The target is an esterase family protein from Paenibacillaceae.

Target sequence: MSVQPFPFFSGALYQRKLCNVYLPPSYDASPDRRYPVIYLLHGLYGHEASWLMKGNAEATLDAMIASGQLRESIVVMPSDGGYGQGTFYINWYNGGGRFEDYLLYDLIPAIDREFRTVADRSGRAVSGLSMGGYGAFMLALRNPELFGAAASISGALMSTALMTEDLLRTEISRMIGPLQGPYVREHDLHVLASRRVREAQRPALHFNCGTSDYLYPLNTAYKVLLDQLGYAHEYFEFEGEHNWDYFGTHLKEALRFIEQYFAQA

Starting nanobody, numbered sequentially along its chain: QLQLVESGGGLVQAGGSMRLSCAASGTIHFLIAGWHRQAPGKQRELVAKIFMERIAYDDSVKGRFTISRDNTKNTVYLQMNSLKVEDTAVYYCAAVDVSDRVKTYWGQGTQVTVSS

The predicted pose of the binder on its target:
């Protein structure tokens, strides 16, 4: 069995947490070998088993490694830290949880201590779907020293304009504070890409989205932004809606992009 | 220009059901969409709204009305059950086009009349 649960303590959340860890076929037989790591993030209402239960992630990883499309890699599938409606992987402005810190300062070090990882940006990538697509880009763009590549599948690649809609104003303010304040800008993927575009250590970016997905306009708007900035990226679109059939099918494009990054590093 | 066209309104007995449809003339994907209503002599009020995968309802319709969308048909729906005379209003569809500086579009409205 290539997947095992991994419990760890989160100081940032003051709780024991669980993630699922995929180990590559040679892991047990190759004690001197270190492996790159891919963090694979779930969407709203998900948990650490969502990619396995709904996304067919284990079978996809096995097939791609066996065919040589992906090098042997450790894949970590954490929860978003909240086990509820969704944390967006950020430190909440209102103090409701330090979910970014949980991932960066509790999960990553625990994985690097327990498993034989390439423990730097050359061997660390992050991917995810929907909320987790936002999380992947947000984590990488805010922490380019930790992640060299990010891949978003049907990501909630939000803009400041959407943050002014009153439907979710109260919940948005809990997470990112006053809509006119600086904390919003620190979590706006458009602002973050603009800051990184001229830096040598900017993360490599891939994103894809279904053409009938309600998030499609966010993804095309982000592509337009990256084109205007001159930020190199890979963008694909395919037929599909916002569902696990799409996410599971197109995980392979995200993983193939990450392999290209690992090969260049 | 994007146009929104409501359909499905009409006369219905109290306790009955009705489904409103809102078709877009172009692809909008309905990331942000909603239904509002305006009763005679009153202000237009929000009935139901979609923002991404989240949905909100006015308290007066919770449990009776359901908003949904079908992006393959460029359509947003409002299923109205257990209708009351107080639900009588002109119902308006709204959607936000985020591709062009975040602009809100409104339909022309469809009359819903609930008789006792």
């Amino acid at each position: 069995m290539s997947v095992q649960p991994f419990p760890f303590f989160s100081g940032a959340l003051y709780q024991r947490k669980l993630c699922n860890v995929y180990l590559p076929p040679s892991y047990d037989a190759s004690p001197d070998r270190r492996y790159p790591v891919i963090y694979l993030l779930h969407g709203l209402y998900g948990h650490e088993a969502s990619w396995l239960m709904k996304g067919n992630a284990e079978a996809t990883l096995d097939a791609m490694i066996a065919s040589g499309q992906l090098r042997e890699s450790i894949v970590v599938m954490p929860s978003d830290g909240g086990y509820g409606q969704g944390t967006f992987y950020i430190n909440w402005y209102n103090g409701g949880g330090r979910f970014e810190d949980y991932l960066l300062y509790d999960l990553i070090p625990a994985i690097d201590r327990e498993f034989r990882t390439v423990a730097d940006r050359s061997g660390r990538a992050v991917s995810g779907l929907s909320m987790g697509g936002y999380g992947a880009f947000m984590l990488a763009l805010r922490n380019p020293e930790l992640f060299g590549a990010a891949a978003s599948i049907s990501g909630a690649l939000m803009s400041t304009a959407l943050m002014t809609e009153d439907l979710l104003r109260t919940e948005i303010s809990r997470m990112i504070g006053p809509l006119q304040g600086p904390y919003v800008r620190e979590h706006d993927l458009h602002v973050l890409a603009s800051r990184r575009v001229r830096e040598a250590q900017r993360p490599a970016l891939h994103f894809n989205c279904g053409t009938s997905d309600y998030l499609y306009p966010l993804n095309t708007a982000y592509k337009v932004l990256l084109d205007q900035l001159g930020y190199a990226h890979e963008y694909f679109e395919f037929e599909g809606e916002h569902n696990w059939d799409y996410f599971g099918t197109h995980l392979k494009e995200a993983l193939r992009f990450i392999e290209q990054y690992f090969a260049q590093a | 220009q994007l146009q929104l066209v409501e359909s499905g309104g009409g006369l219905v007995q109290a306790g009955g059901s009705m489904r409103l449809s809102c078709a877009a003339s172009g692809t909008i994907h309905f990331l942000i969409a909603g239904w509002h209503r305006q009763a005679p002599g009153k202000q237009r009020e929000l009935v139901a709204k979609i923002f991404m995968e989240r949905i909100a309802y006015d308290d007066s319709v919770k449990g009776r009305f359901t908003i949904s969308r079908d992006n393959t048909k460029n359509t947003v729906y409002l299923q109205m059950n257990s209708l009351k005379v107080e639900d009588t209003a002109v119902y308006y569809c709204a959607a936000v086009d985020v591709s062009d500086r975040v602009k809100t579009y409104w339909g022309q409205g469809t009359q819903v009349t609930v008789s006792s």

All structures and binding effects described here were computed rather than measured.

## Mutant 1: M52Y

The replacement M52Y, in CDR2, was predicted to make the binder far less sticky toward the target. Met52 had rested against the target's Tyr214 and Leu215, whereas the mutant could not be placed with confidence. A rigid ring may fit poorly where a flexible methionine can adapt. The starting design remained the incumbent, the best design so far.

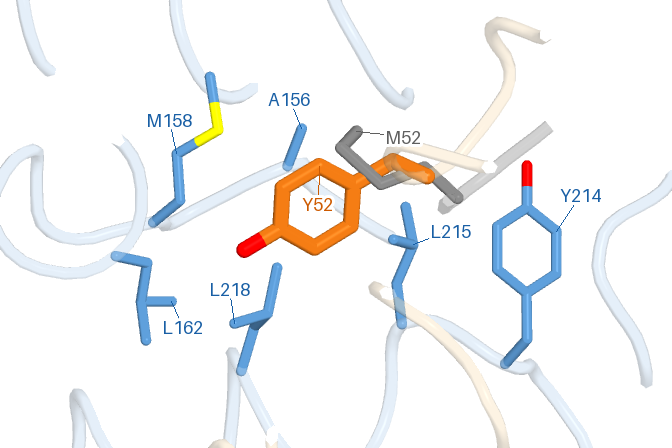
M52Y, with the old side chain in gray, the new one in orange and target residues, including Tyr214 and Leu215, in blue. The close-ups each come from a single predicted structure, whose polar contacts are dashed; only those that persist from model to model count as bonds in the text.

## Mutant 2: H29F

In the modelled complex, the CDR1 mutant H29F bound far less favorably than the incumbent. His29 had hydrogen-bonded to the backbone of target Thr211 and touched Ser212, Tyr214, Tyr216 and Pro217. Phenylalanine keeps a ring but lacks the nitrogens needed for that bond. This may have mattered, though no reliable pose emerged to confirm it.

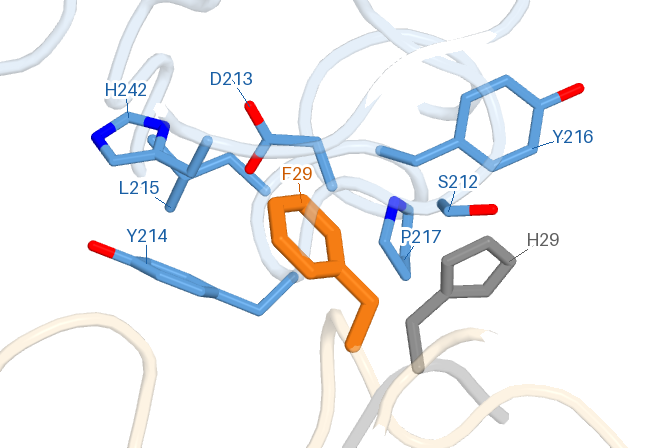
H29F laid onto the earlier design's pose, near target Ser212, Tyr214, Tyr216 and Pro217.

## Mutant 3: F51L and R54T

With F51L and R54T in CDR2, the binder was expected to bind far less avidly than the incumbent. Phe51 had packed against target Leu167 and Leu168, while Arg54 touched Leu168 and formed a salt bridge with Glu171. The replacements shrank both side chains and removed a positive charge. The mutant had no dependable pose, and neither change could be blamed alone.

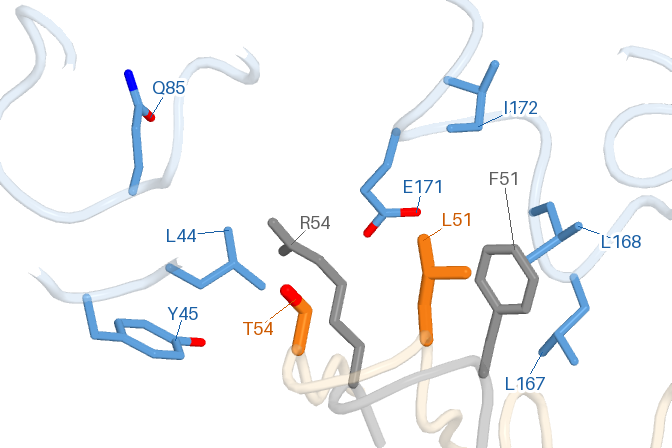
F51L and R54T, with target residues including Leu167, Leu168 and Glu171.

## Mutant 4: F51Y and R54Y

Once F51Y and R54Y were introduced, the predicted interaction weakened sharply relative to the incumbent. The first added a polar hydroxyl to a ring that had faced the target's leucines, and the second removed the charge that had paired with target Glu171. Either could have been costly, but the mutant's placement was too uncertain to tell.

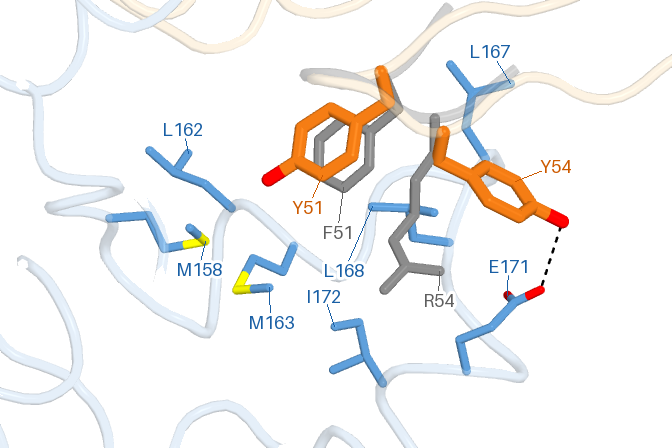
F51Y and R54Y, shown with target Met163, Leu167, Leu168 and Glu171.

## Mutant 5: I32A and V98A

Here I32A in CDR1 and V98A in CDR3 greatly raised predicted binding, and this mutant became the incumbent. Ile32 had pressed against target Glu165, whereas Ala32 met Leu167 and Leu168, more natural partners for a nonpolar group. Val98 had touched target Leu162 and Pro217, and Ala98 kept only Pro217.

The whole binder also shifted. Its Lys49 gained a salt bridge with target Glu171, and Phe51 reached Met163 and Glu171, while His29 lost its contacts with Thr211, Ser212 and Tyr216. Trimming bulk plausibly let the binder settle into a better position, although the two replacements were never tested apart.

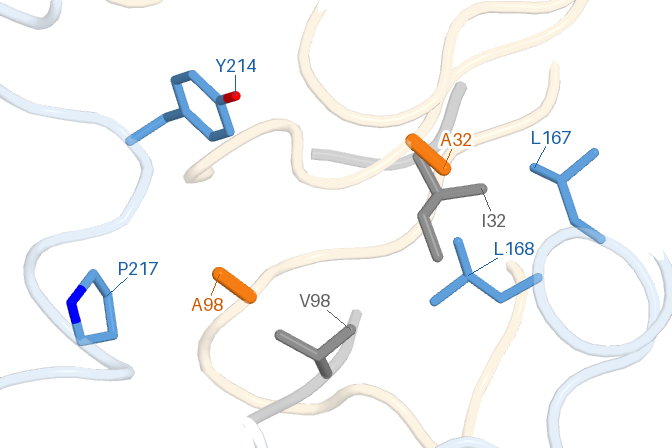
I32A and V98A, with the old binder laid onto the new pose, beside target Leu167, Leu168, Tyr214 and Pro217.

## Mutant 6: E53R

Reversing a CDR2 charge with E53R left the binder less sticky than the incumbent in the prediction. Glu53 had lain against target Leu44, Tyr45 and Tyr214, hydrogen-bonding to the last. Arg53 kept only Tyr45, adding a backbone hydrogen bond to it. Gains elsewhere, such as binder Arg101 touching target Leu162, apparently did not make up for leaving Leu44 and Tyr214.

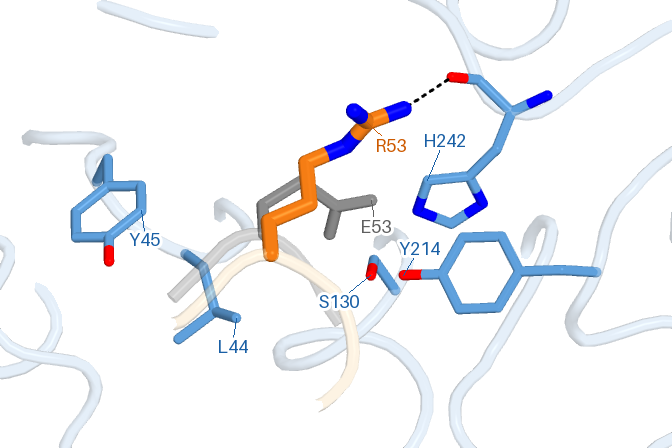
E53R among target Leu44, Tyr45, Ser130, Tyr214 and His242.

## Mutant 7: F51L and R101F

In the computed complex, the mutant combining F51L with the CDR3 replacement R101F bound about as favorably as the incumbent, which was retained. Leu51 still touched target Leu168 and Glu171 but lost the ring's reach to Phe88, Met158, Met163 and Ile172. Phe101 kept the arginine's contact with target Leu218 and added Leu162 and Met163. Hydrophobic packing gained in one loop may have offset what was lost in the other.

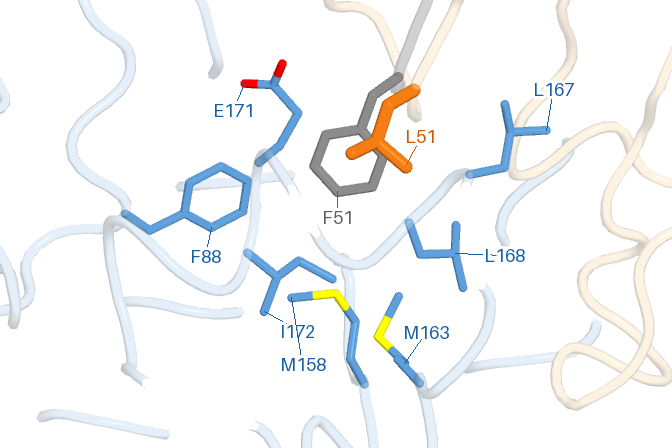
F51L, with target residues including Phe88, Met163, Leu168 and Ile172.

## Mutant 8: R54M

The binder with R54M was predicted to bind more avidly than the incumbent, and the replacement was carried forward. Arg54 had touched target Gln85, hydrogen-bonded to the backbone of Gly86 and formed a salt bridge with Glu171. Met54 instead settled against target Leu44 and Phe88, and binder Lys49 gained a hydrogen bond to the backbone of Leu167.

A charged group must shed water to enter an interface, so a salt bridge can be worth less than it appears. Methionine, long and flexible but uncharged, probably suited these greasy neighbors better.

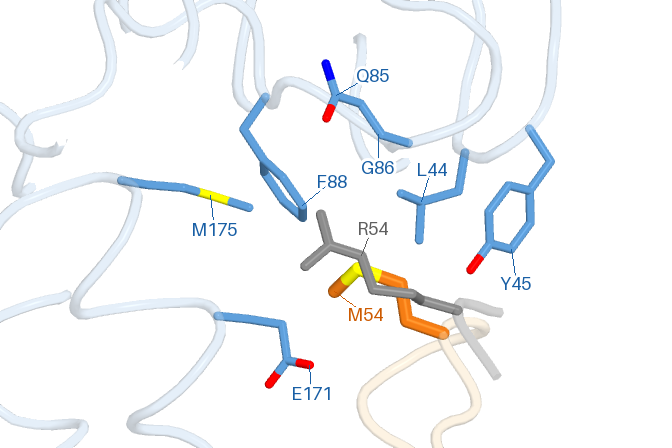
R54M beside target Leu44, Gln85, Gly86, Phe88 and Glu171.

## Mutant 9: M52F and A95L

After M52F and the CDR3 replacement A95L went in, the modelled interaction became much weaker than the incumbent's. Phe52 kept target Phe88, Ala156 and Tyr214, exchanging Leu44 for Met158 and Leu215. Ala95 had grazed target Leu167, while Leu95 made no lasting contact. Elsewhere, binder Val96 and Thr104 lost Glu165, and Arg101 lost Leu218. Extra bulk at either position may have unseated CDR3.

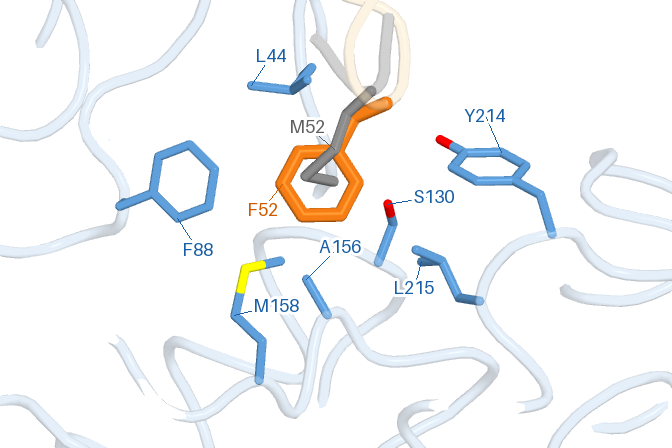
M52F, surrounded by target residues including Leu44, Phe88, Ala156 and Tyr214.

## Mutant 10: G34K and V96Y

Together, G34K in CDR1 and V96Y in CDR3 lowered computed binding far below the incumbent's. Lys34 leaned on target Leu167, which glycine had only brushed, and Tyr96 kept valine's partners, Glu165 and Leu167. However, binder Thr104 lost its backbone hydrogen bond to Glu165, and Arg101 left Leu218. The larger side chains reached no new partners and may have crowded this area.

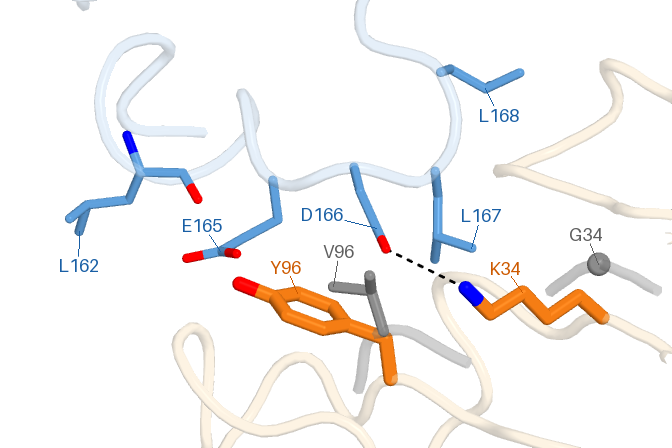
G34K and V96Y near target Glu165, Asp166, Leu167 and Leu168.

## Mutant 11: F30N

The CDR1 replacement F30N rendered the modelled binder far less sticky than the incumbent. Phe30 had only skimmed target Tyr214, and the mutant yielded no trustworthy pose, so the contacts do not explain the loss. One possibility is that the ring supported the shape of its own loop.

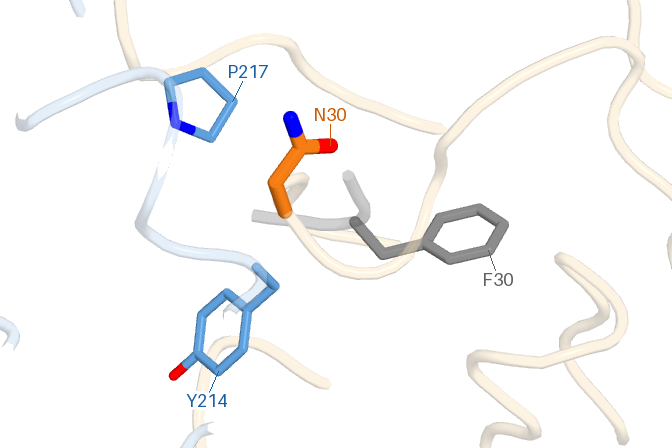
F30N laid onto the earlier design's pose, with target Tyr214 and Pro217.

## Mutant 12: A32E and R101K

In the predicted complex, the mutant carrying A32E and R101K bound much less favorably than the incumbent. Glu32 stayed against target Leu167, putting an acidic side chain where a methyl group had been. Lys101 lost the arginine's contact with target Leu218 and found no stable substitute, while binder Val96 and Thr104 let go of Glu165. A charge beside leucine is a plausible culprit, but its effect was not isolated.

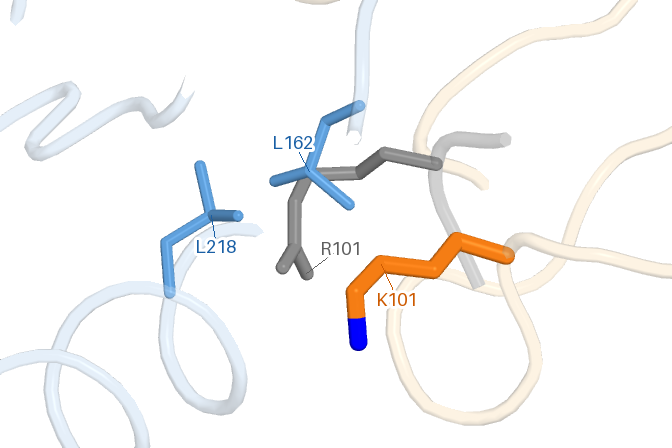
R101K with target Leu162 and Leu218.

## Mutant 13: F51W and A98L

The binder with F51W and A98L was expected to bind much less avidly than the incumbent. Trp51 kept target Leu168 and Ile172, gained Phe88 and Met163, and lost Glu171. Leu98 touched target Leu218 where alanine had touched Pro217. Meanwhile, binder Met54 lost Phe88 and Arg101 lost Leu218, suggesting that the enlarged side chains took over surfaces their neighbors had already covered.

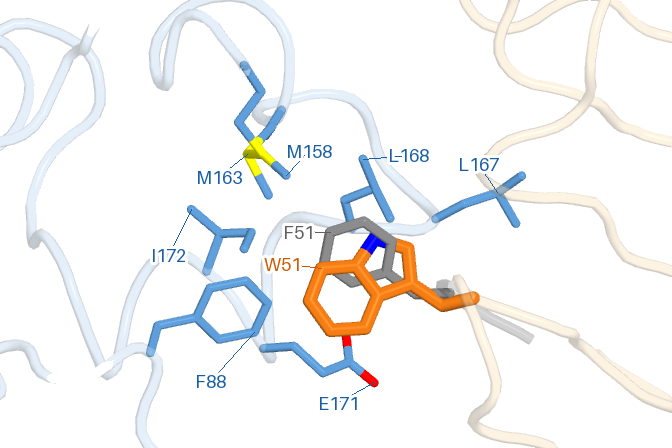
F51W among target Phe88, Met163, Leu168, Glu171 and Ile172.

## Mutant 14: R101P

Once R101P was introduced, the predicted interaction strengthened, making this mutant the incumbent. Arg101 had rested on target Leu218, whereas Pro101 made only glancing contact with Leu162, Glu165 and Leu168. Direct packing does not account for the gain. Proline restricts the backbone and may have held CDR3 in a shape suited to the target.

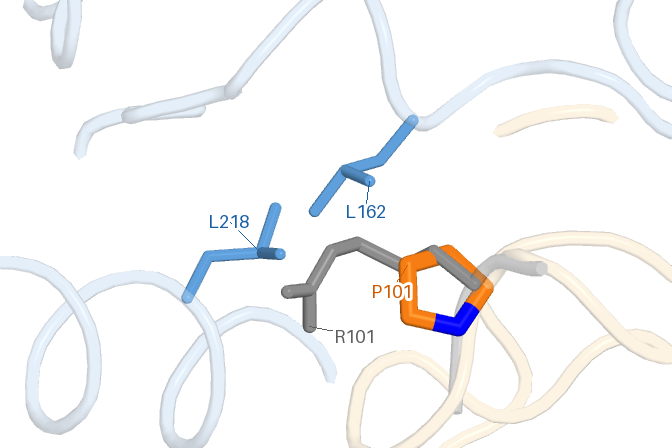
R101P alongside target Leu162 and Leu218.

## Mutant 15: F51H

Here F51H lowered predicted binding relative to the incumbent. His51 kept target Leu168 and Ile172 but lost Met163, and binder Thr104 lost its backbone hydrogen bond to Glu165. Histidine is smaller and more polar than phenylalanine, which probably made it a poorer match for this hydrophobic patch.

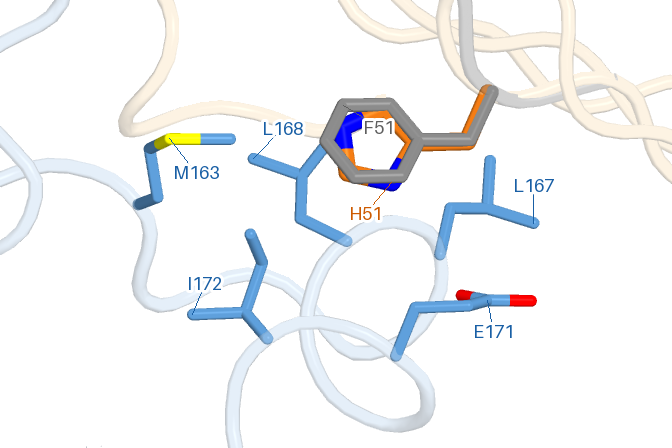
F51H near target Met163, Leu168 and Ile172.

## Mutant 16: E53Y and V96E

The pair E53Y and V96E was computed to make the binder far less sticky than the incumbent. Tyr53 still touched target Leu44 and Tyr214 but lacked glutamate's hydrogen bond. Val96 had packed against target Glu165, Leu167 and Leu168, whereas Glu96 sat near Asp166, another negative charge. The pose shifted, and binder Ala32 lost Leu167. Both repulsion and the missing hydrogen bond may have contributed.

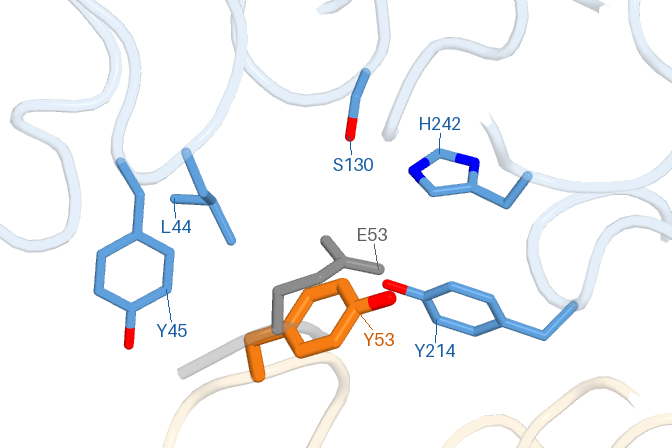
E53Y with target Leu44, Tyr45, Tyr214 and His242.

## The resulting design

The best design overall was mutant 14, which carried I32A, R54M, V98A and R101P. It was predicted to bind far better than the start, with a confidently modelled interface.

Final sequence: QLQLVESGGGLVQAGGSMRLSCAASGTIHFLAAGWHRQAPGKQRELVAKIFMEMIAYDDSVKGRFTISRDNTKNTVYLQMNSLKVEDTAVYYCAAVDASDPVKTYWGQGTQVTVSS

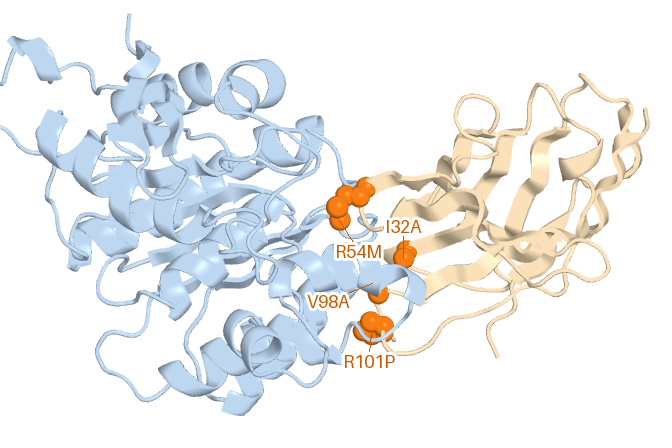
The whole final complex, with the target in pale blue, the binder in pale orange and side chains that differ from the start as orange spheres.

## What this target wants from a binder

The predictions favor a largely hydrophobic CDR2: Phe51 against target Met163, Leu168 and Ile172, and flexible methionines at 52 and 54 against target Leu44 and Phe88. Polar contacts complete the fit, with binder Lys49 pairing with target Glu171, Glu53 hydrogen-bonding to Tyr214, and Thr104 in CDR3 hydrogen-bonding to Glu165.

In the other loops they favor compact side chains, with binder Ala32 and Val96 against target Leu167, and Ala98 against Pro217 and Leu218. They also favor keeping binder His29 near target Tyr214 and Pro217, along with the binder's Phe30 and Pro101, which mattered despite little direct contact.

The predictions argue against tyrosine at binder position 52, histidine at 51 and arginine at 53. Added bulk at 34, 51, 95, 96 or 98 and negative charge at 32 or 96 also look risky, though that evidence came only from paired replacements. On this surface, the favored side chains generally matched their neighbors' chemistry while leaving room for the rest of the binder to settle.